Editing a nanobody against a Sel1 repeat-containing protein

Target, a Sel1 repeat-containing protein from Pseudoduganella namucuonensis (possibly one domain of it): MFSVYSIQTANAAQWSTTTGTMYSWEDAYRHCANMRAAGRSDWRLPTALELNDRYKNSMSKPAWNPNGSQIDWLWSISKKDGGPYFLVNVNNGARSWDNNRRAFLTCVSDSTIDPNSWLEDADGAKKIKDWARVVKIIAPEAKKNNPEALVFLGKLTFDGTGVQKNEDEAFKLYMAAAKQGQAIGQLSIAALYELGRGTGKDIKSAIYWYEKAAAQNEPGAADAAARLRNAR

Starting nanobody, numbered sequentially rather than by an antibody scheme: QVQLVESGGGLVQPGGSLRLSCAASRSPLFFFDMGWYRQAPGKERESVASHYSFLGTDYADSVKGRFTISRDNAKNTVYLQMNSLKPEDTAVYYCTTRLGGRPDGSWGQGTQVTVSS

Here is the predicted structure of the unmutated complex.
Amino acid sequence: MFSVYSIQTANAAQWSTTTGTMYSWEDAYRHCANMRAAGRSDWRLPTALELNDRYKNSMSKPAWNPNGSQIDWLWSISKKDGGPYFLVNVNNGARSWDNNRRAFLTCVSDSTIDPNSWLEDADGAKKIKDWARVVKIIAPEAKKNNPEALVFLGKLTFDGTGVQKNEDEAFKLYMAAAKQGQAIGQLSIAALYELGRGTGKDIKSAIYWYEKAAAQNEPGAADAAARLRNAR
Amino acid sequence: QVQLVESGGGLVQPGGSLRLSCAASRSPLFFFDMGWYRQAPGKERESVASHYSFLGTDYADSVKGRFTISRDNAKNTVYLQMNSLKPEDTAVYYCTTRLGGRPDGSWGQGTQVTVSS
């Protein structure tokens, strides 16, 4: 059980003991996602930034090698250029991206070190097709009106993936993103007006929103607007 | 309701290539998840390639590296580029929209691909 002071100092991330066994990336992601420890259920694999920050700022490094074992590389949820996942070396903070291996892990809870961690975590959940977890991660961000989260949740809500299908609610989510200038949200709202899904069919509004997306060079938006103008 | 037209099938020799097309006349395909499926005689229909709107693509293991799904939003068309074709690729190929990870019943009519010497 935590003391109040332990909880108050949790502006610093809380970390699990580094494992003595190695995992595939997918098993590592699941391990942290399923961890229930210290009264918390928000555990996850850390981002590479969080691991590097821990290395840099750890004055009394925990025994990452508690018996002199060969603990060296830790998995992260951060990708190199959309491709393989970064690993971070516990001994020197170096990064690698050799994913044709198993590696060790440590889990993190309640970290604010990387404000974009939710996006990488959600992408990881998507990779393993844990759609309920995707929704758990992105819904709070959508509630904060983050346009990327709104589009993502809009798609999941339209599809009924990880959340109950609701086209009316999806329309509202996409519209909230579109009003902030999010190009995918604008393209999606235009399509919904064109199709009459989640809203009444409204070709004039569809053209309007396609033109907003086209102004941002969203592929296909200008052609869609032209198609609708020529059909009228 | 999405209306789909498939084309591009035919007879080809092993090692050859074909490009299948899936076009819609009345709906913005970019908004929908799309799937290519195939059914060989005496076999169940299987997923070949999926394009998840705004979220990426996925392929059956048997076609990875040989098949590529793409779309051309200006032409409102989804393509399946099939390279290095093998006799086991012989099947009727179907495109459809997907909803909730499943085909939603908006099937094209299918196009025959036959790979033989």
């Amino acid at each position: 059980m935590f003391s109040v002071y332990s909880i108050q100092t949790a502006n610093a991330a809380q970390w699990s003991t580094t494992t003595g066994t190695m995992y595939s990336w997918e098993d590592a992601y699941r391990h942290c996602a399923n961890m229930r420890a210290a009264g918390r259920s928000d555990w996850r694999l850390p981002t590479a930034l969080e691991l590097n920050d821990r290395y840099k700022n750890s004055m009394s490094k925990p025994a990452w090698n508690p018996n002199g074992s060969q603990i060296d590389w830790l998995w992260s949820i951060s990708k190199k250029d959309g491709g393989p996942y970064f690993l971070v070396n516990v001994n020197n903070g170096a990064r690698s991206w050799d994913n044709n291996r198993r590696a060790f892990l440590t889990c993190v809870s309640d970290s604010t070190i990387d404000p974009n961690s939710w996006l990488e975590d959600a992408d990881g959940a998507k990779k393993i097709k844990d759609w309920a977890r995707v929704v758990k991660i992105i819904a709070p961000e959508a509630k904060k009106n983050n346009p990327e989260a709104l589009v993502f949740l809009g798609k999941l809500t339209f599809d009924g993936t990880g959340v109950q299908k609701n086209e009316d609610e999806a329309f509202k989510l996409y519209m909230a993103a579109a009003k902030q200038g999010q190009a995918i949200g604008q393209l999606s709202i235009a399509a919904l007006y064109e199709l009459g899904r989640g809203t009444g069919k409204d070709i004039k509004s569809a053209i309007y929103w396609y033109e907003k997306a086209a102004a941002q060079n969203e592929p296909g938006a200008a052609d869609a607007a032209a198609r609708l103008r020529n059909a009228r | 309701q999405v209306q789909l037209v498939e084309s591009g099938g035919g007879l080809v020799q092993p090692g050859g290539s074909l490009r299948l097309s899936c076009a819609a006349s009345r709906s913005p395909l970019f908004f929908f998840d799309m799937g290519w499926y195939r059914q060989a005689p005496g076999k169940e229909r299987e997923s070949v390639a999926s394009h998840y709107s705004f979220l990426g693509t996925d392929y059956a293991d048997s076609v990875k590296g040989r098949f590529t799904i793409s779309r051309d939003n200006a032409k409102n068309t989804v393509y399946l580029q099939m390279n290095s074709l093998k006799p086991e690729d012989t099947a009727v190929y179907y495109c459809t929209t997907r909803l909730g990870g499943r085909p939603d019943g908006s099937w094209g009519q299918g196009t025959q691909v036959t790979v033989s010497s």

Every structure and binding outcome here was computed, not measured.

Mutant 1. Ser27→Thr changed a CDR1 residue of the nanobody that grazed target Leu195. The predicted interaction with the target was strengthened, and this became the working design. Thr27 made no lasting contact, so the interface did not explain the gain.

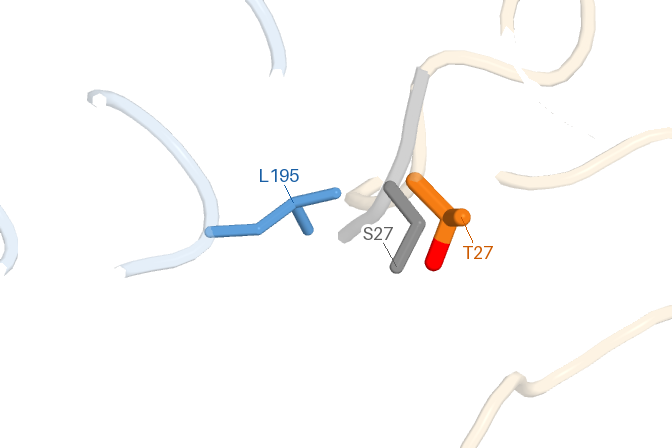
Ser27→Thr near target Leu195, with the old side chain gray, the new one orange and target residues blue. In every panel, a dashed line is a polar contact in that particular model; the text goes by what most predictions agree on, which may be fewer bonds.

Mutant 2. Pro28→Ala and Phe31→Leu came together in CDR1. The proline lay against target Glu194 and Leu195, and the phenylalanine nestled among target Phe158, Tyr174, Ser188, Ala191 and Leu192. The computed outcome, against the working design, was a large loss. No reliable pose emerged. Both edits shrank side chains on a mostly hydrophobic surface, so either could have been responsible.

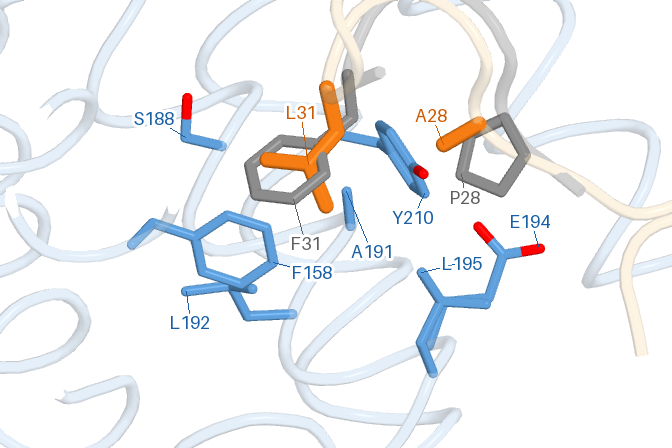
Phe31→Leu and Pro28→Ala, with target Phe158, Ala191, Leu192, Glu194 and Leu195.

Mutant 3. Gly100→Leu added a side chain in CDR3, where glycine skimmed target Asp159 and Thr161. The mutant was predicted to lose much of its affinity and could not be placed with confidence. A greasy group may have suited these polar neighbours poorly, though such faint contacts said little.

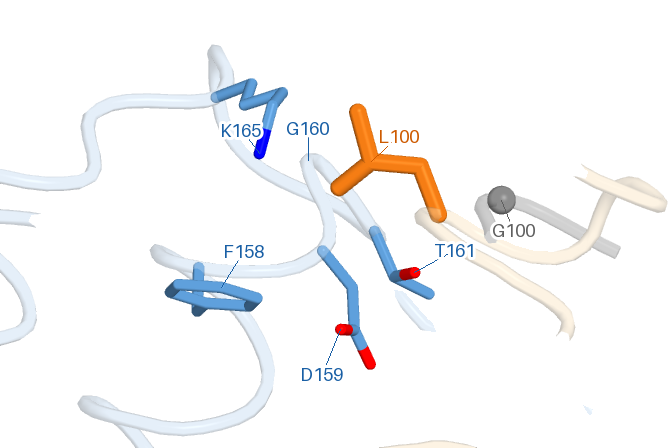
Gly100→Leu laid onto the earlier design's pose, near target Asp159 and Thr161.

Mutant 4. Phe32→Arg, Phe54→Tyr and Gly100→Asn spanned all three CDRs. Phe32 rested on target Leu195, Phe54 met target Lys155 and Ile184, and Gly100 brushed target Asp159 and Thr161. Together the edits greatly weakened modelled binding, leaving no dependable pose. Adding charge or polarity at hydrophobic contacts was a plausible cause, but no single edit could be blamed.

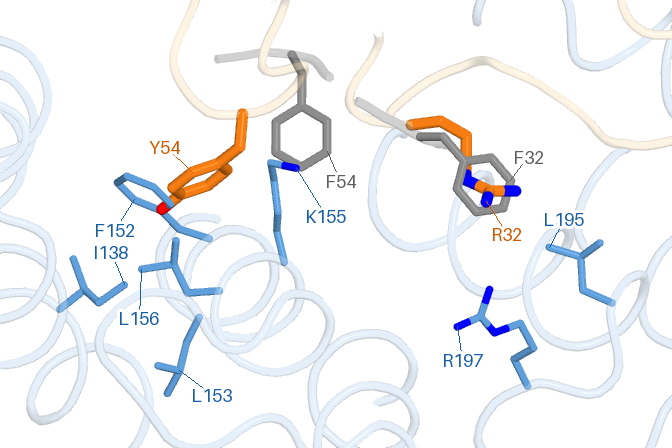
Phe54→Tyr and Phe32→Arg laid onto the earlier design's pose, with target Phe152, Lys155, Leu195 and Arg197.

Mutant 5. This combined Phe30→His, Ser53→Gly and Gly100→Lys. Phe30 leaned on target Leu187, Ala191 and Tyr210, Ser53 in CDR2 grazed target Lys155, and Gly100 skimmed target Asp159 and Thr161. Judged against the working design, the predicted hold was firmer, and all three edits were carried forward. His30 stayed against Leu187 and hydrogen-bonded to Tyr210, while Gly53 and Lys100 made no stable contact. Binder Phe54 reached target Phe152, binder Asp104 formed a salt bridge with target Arg197, and binder Leu99 left Asp159. A ring able to both pack and hydrogen-bond may have helped, but the credit belonged to the set.

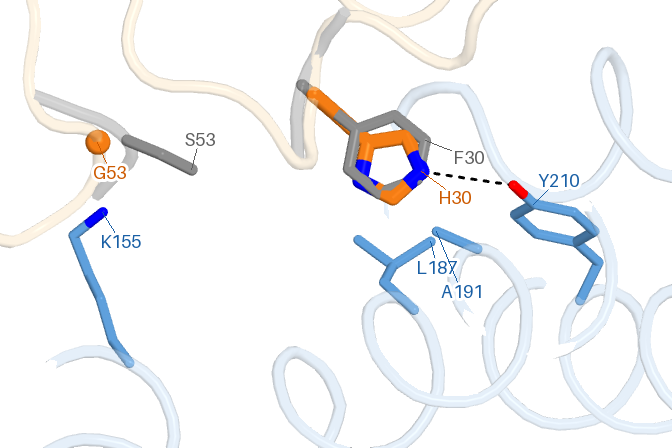
Phe30→His and Ser53→Gly, with target Lys155, Leu187, Ala191 and Tyr210.

Mutant 6. Phe54→Leu and Asp58→Ala altered CDR2. Phe54 covered target Val151, Phe152, Lys155 and Ile184, while Asp58 only just reached target Lys129. The computed interaction was much weakened, with no trustworthy pose. Leucine may have been too small for that patch, although losing the charge near Lys129 could also have mattered.

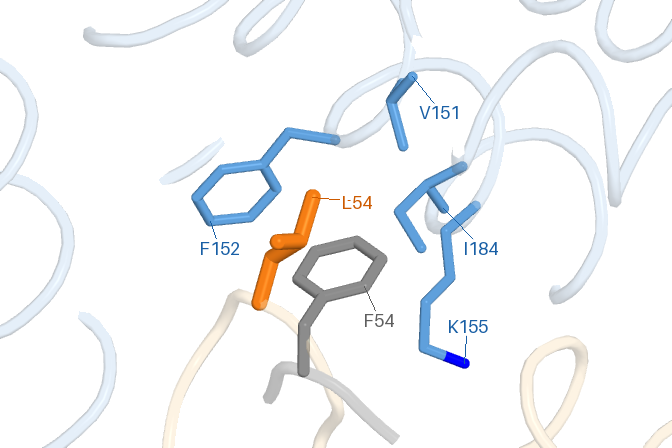
Phe54→Leu, with target Val151, Phe152, Lys155 and Ile184.

Mutant 7. The edits were Phe32→Tyr, Tyr52→Leu and Leu55→Ile. Phe32 rested on target Leu195, Tyr52 brushed target Lys155, and Leu55 sat against target Trp131, Phe152 and Lys155. The predicted result was a heavy loss. Tyr32 and Leu52 kept the old contacts. Ile55 traded Trp131 for packing and a backbone hydrogen bond with target Lys126, and binder Asp104 lost its salt bridge to target Arg197. These modest shifts did not clearly explain the drop.

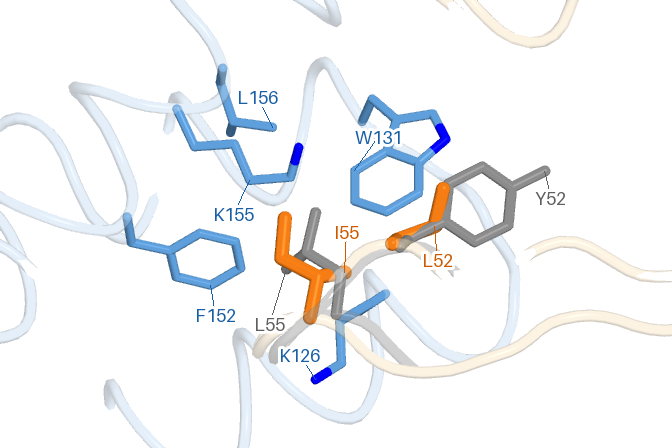
Leu55→Ile and Tyr52→Leu, with target Lys126, Trp131, Phe152 and Lys155.

Mutant 8. Phe31→Tyr, Tyr52→Asn and Leu55→Phe were combined. Phe31 filled the target pocket between Phe158 and Leu192, Tyr52 grazed target Lys155, and Leu55 met target Trp131, Phe152 and Lys155. The mutant was expected to lose affinity sharply, and its placement was uncertain. A buried hydroxyl at 31 or extra bulk at 55 might have fitted badly, but neither was tested alone.

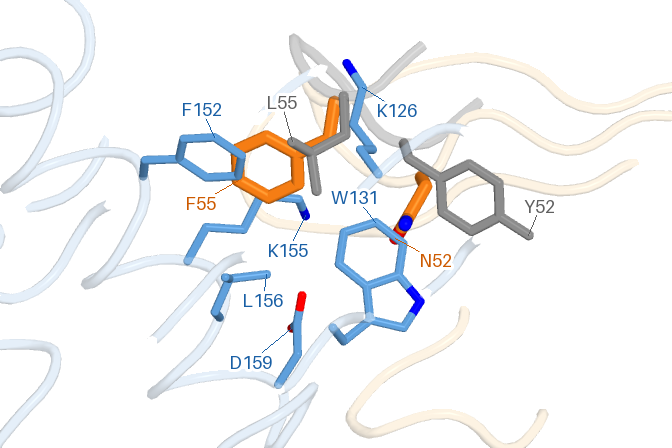
Leu55→Phe and Tyr52→Asn laid onto the earlier design's pose, with target Trp131, Phe152 and Lys155.

Mutant 9. Gly53→Ser restored the starting residue where glycine had no regular target partner. The edit greatly weakened predicted binding, and no convincing pose remained. Glycine allows backbone angles that other residues resist, which may have helped position binder Phe54 and Leu55. Earlier designs had docked with serine here, so the effect probably depended on the other edits.

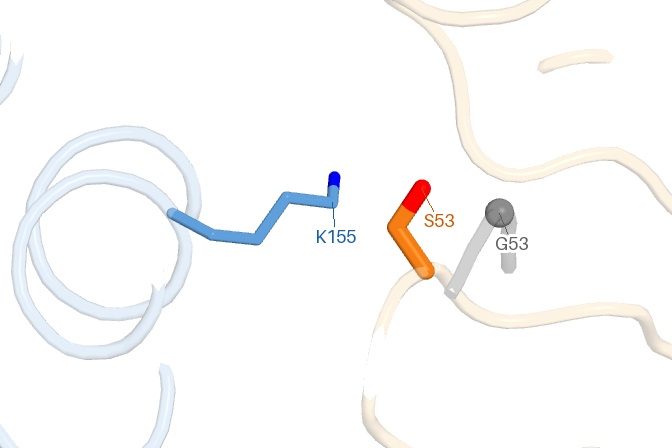
Gly53→Ser near target Lys155.

Mutant 10. Pro28→Ala was paired with His30→Phe. Pro28 lay across target Ala191, Glu194 and Leu195, and His30 touched target Leu187 and hydrogen-bonded to target Tyr210. The modelled hold was far looser than the working design's. Ala28 only skimmed Leu195, and Phe30 met Leu187 and Tyr210 without the hydrogen bond. Either loss could have contributed.

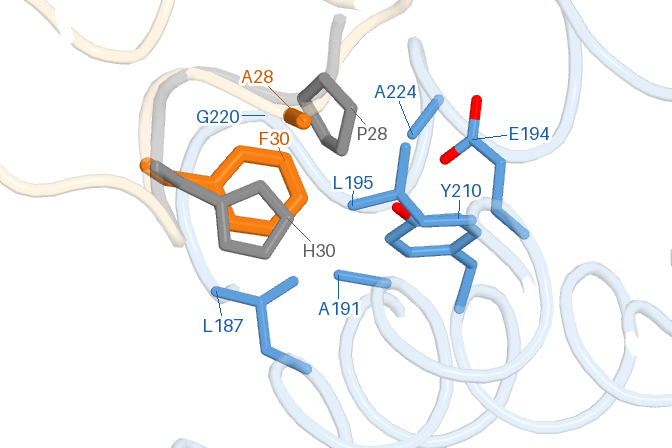
His30→Phe and Pro28→Ala, with target Leu187, Ala191, Glu194, Leu195 and Tyr210.

Mutant 11. This carried Thr27→Ser, His30→Phe and Phe54→Trp. Thr27 had no steady partner, His30 engaged target Leu187 and Tyr210, and Phe54 covered target Val151, Phe152, Lys155 and Ile184. The predicted interaction was greatly weakened. Ser27 grazed target Leu195, Trp54 kept the same neighbours, and binder Leu55 reached target Lys126. Phe30 again packed without a hydrogen bond, a possible cause, though undoing the earlier gain at 27 or enlarging 54 could also have hurt.

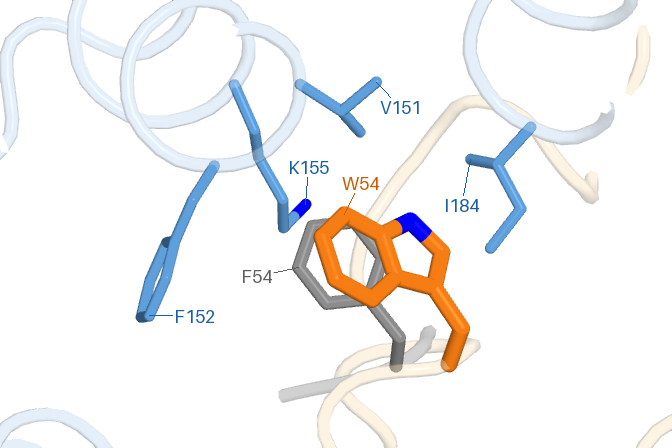
Phe54→Trp, with target Val151, Phe152, Lys155 and Ile184.

Mutant 12. Pro28→Thr and Leu55→Ile introduced β-branched residues. Pro28 had met target Ala191, Glu194 and Leu195, and Leu55 target Trp131, Phe152 and Lys155. The computed outcome was a large loss. Thr28 moved to target Tyr210, which lost its hydrogen bond to binder His30, and Ile55 again swapped Trp131 for target Lys126. CDR1 may have shifted without proline's rigid ring.

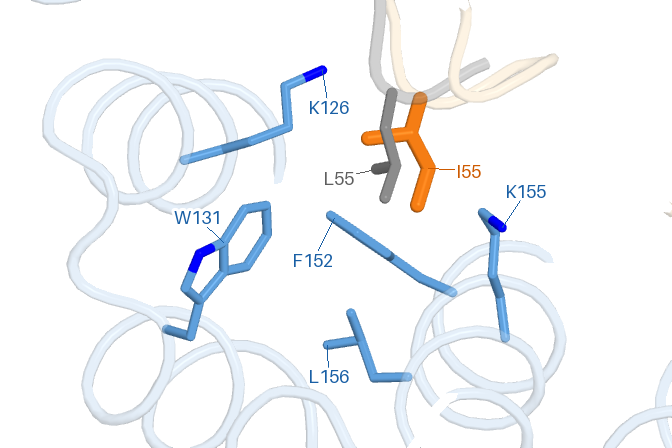
Leu55→Ile, with target Lys126, Trp131, Phe152 and Lys155.

Mutant 13. Pro28→Tyr came with Asp33→Asn. Pro28 rested on target Ala191, Glu194 and Leu195, while Asp33 formed a salt bridge with target Lys155 close to the like-charged target Asp159. The mutant was predicted to lose considerable affinity. Tyr28 reached target Leu187, Tyr210 and Gly220 and hydrogen-bonded to the backbone of target Pro219. Asn33 hydrogen-bonded to Lys155 and Asp159. The new bonds apparently did not repay the loss of the proline contacts, the salt bridge and binder His30's bond to Tyr210.

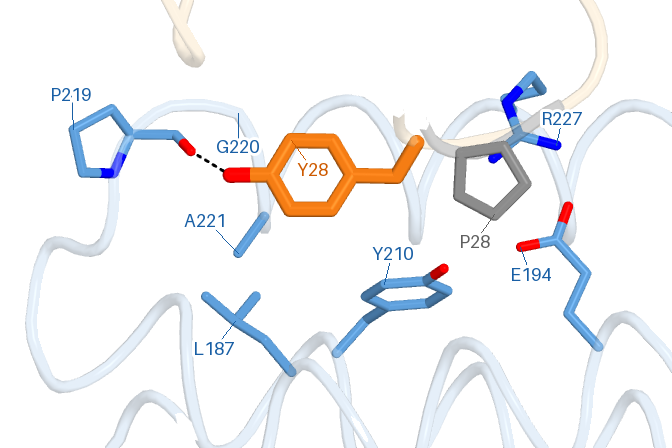
Pro28→Tyr, with target Leu187, Glu194, Tyr210, Pro219 and Gly220.

Mutant 14. Thr27→Gly and Lys100→Gly removed side chains that made no consistent target contact. The pair improved predicted binding and entered the working design. Gly27 brushed target Glu194 and Arg227, and Gly100 target Asp159. Binder Leu55 gained a backbone hydrogen bond to target Lys126 and binder Leu99 settled against target Phe158, although binder Asp104 lost its salt bridge to target Arg197. Freer loops may have let neighbouring residues seat better.

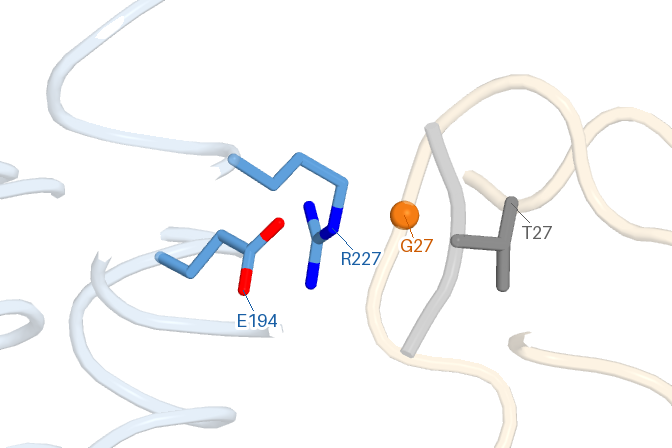
Thr27→Gly near target Glu194 and Arg227.

Mutant 15. Phe31→Val and Phe54→Tyr changed the rings occupying the target's Phe158 pocket and its Val151, Phe152, Lys155 and Ile184 patch, respectively. The predicted hold was far looser. Val31 retained only target Ala191. Tyr54 hydrogen-bonded to the backbone of Val151 and Phe152 but stopped packing against Phe152 and Ile184. Binder Gly100 gained a backbone hydrogen bond with target Asp159, and binder His30 no longer lay against target Tyr210. Lost hydrophobic burial probably outweighed the added bonds.

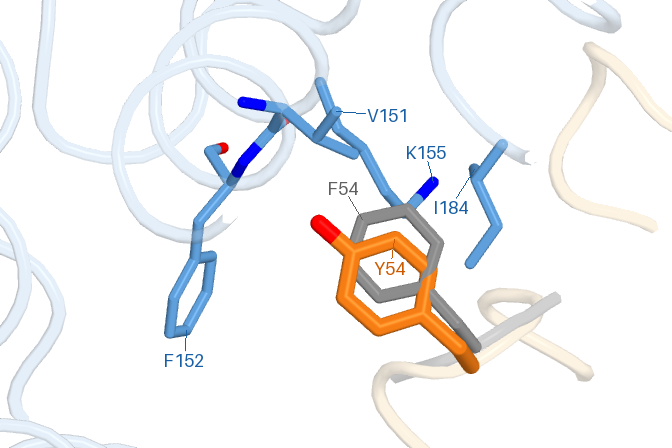
Phe54→Tyr, with target Val151, Phe152, Lys155 and Ile184.

Mutant 16. Pro28→Met replaced the ring lying on target Ala191, Glu194 and Leu195. The modelled interaction was much weakened. Met28 kept Glu194 and Leu195 but missed Ala191, and binder Phe31 exchanged target Tyr174 for Leu195. Hydrophobicity alone seemed insufficient, suggesting that proline's compact, rigid shape helped seat CDR1.

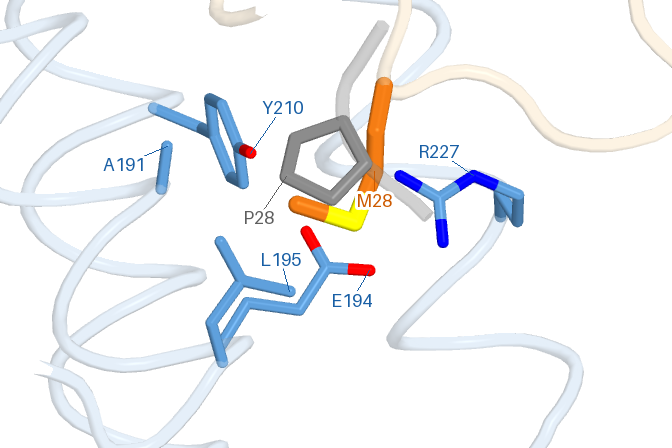
Pro28→Met, with target Ala191, Glu194 and Leu195.

The best design overall was mutant 14, which had a confidently modelled interface and was predicted to bind far better than the start. Its net edits were Ser27→Gly, Phe30→His and Ser53→Gly.

Final nanobody: QVQLVESGGGLVQPGGSLRLSCAASRGPLHFFDMGWYRQAPGKERESVASHYGFLGTDYADSVKGRFTISRDNAKNTVYLQMNSLKPEDTAVYYCTTRLGGRPDGSWGQGTQVTVSS

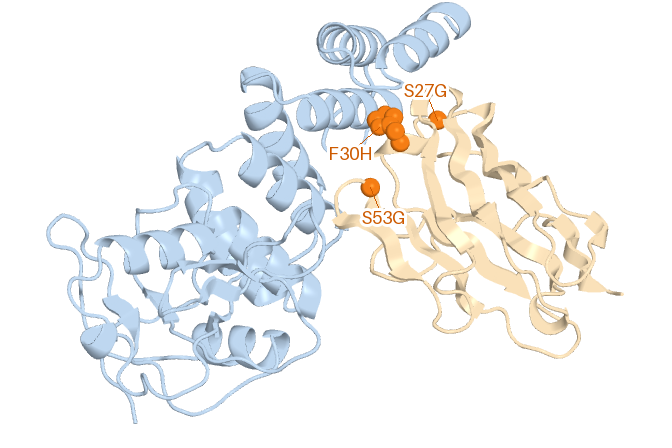
The final complex, with the target pale blue, the binder pale orange and side chains differing from the start as orange spheres.

For this target, the predictions favored hydrophobic side chains closely fitted to its helices. In CDR1, that meant Pro28 on target Ala191, Glu194 and Leu195, Phe31 in the pocket lined by target Phe158, Tyr174 and Leu192, and Phe32 on target Leu195. Elsewhere it meant Phe54 and Leu55 around target Phe152 and Lys155, and Leu99 against target Phe158. The favored polar partners were His30 for target Tyr210, Asp33 for target Lys155 and Asp58 for target Lys129, with glycine at binder positions 27, 53 and 100.

The predictions argued against replacing Pro28, putting serine back at 53 or placing leucine at 100, each of which was costly on its own. They also disfavored resizing Phe31 or Phe54, or trading their packing for hydrogen bonds, though that evidence came only from combined edits.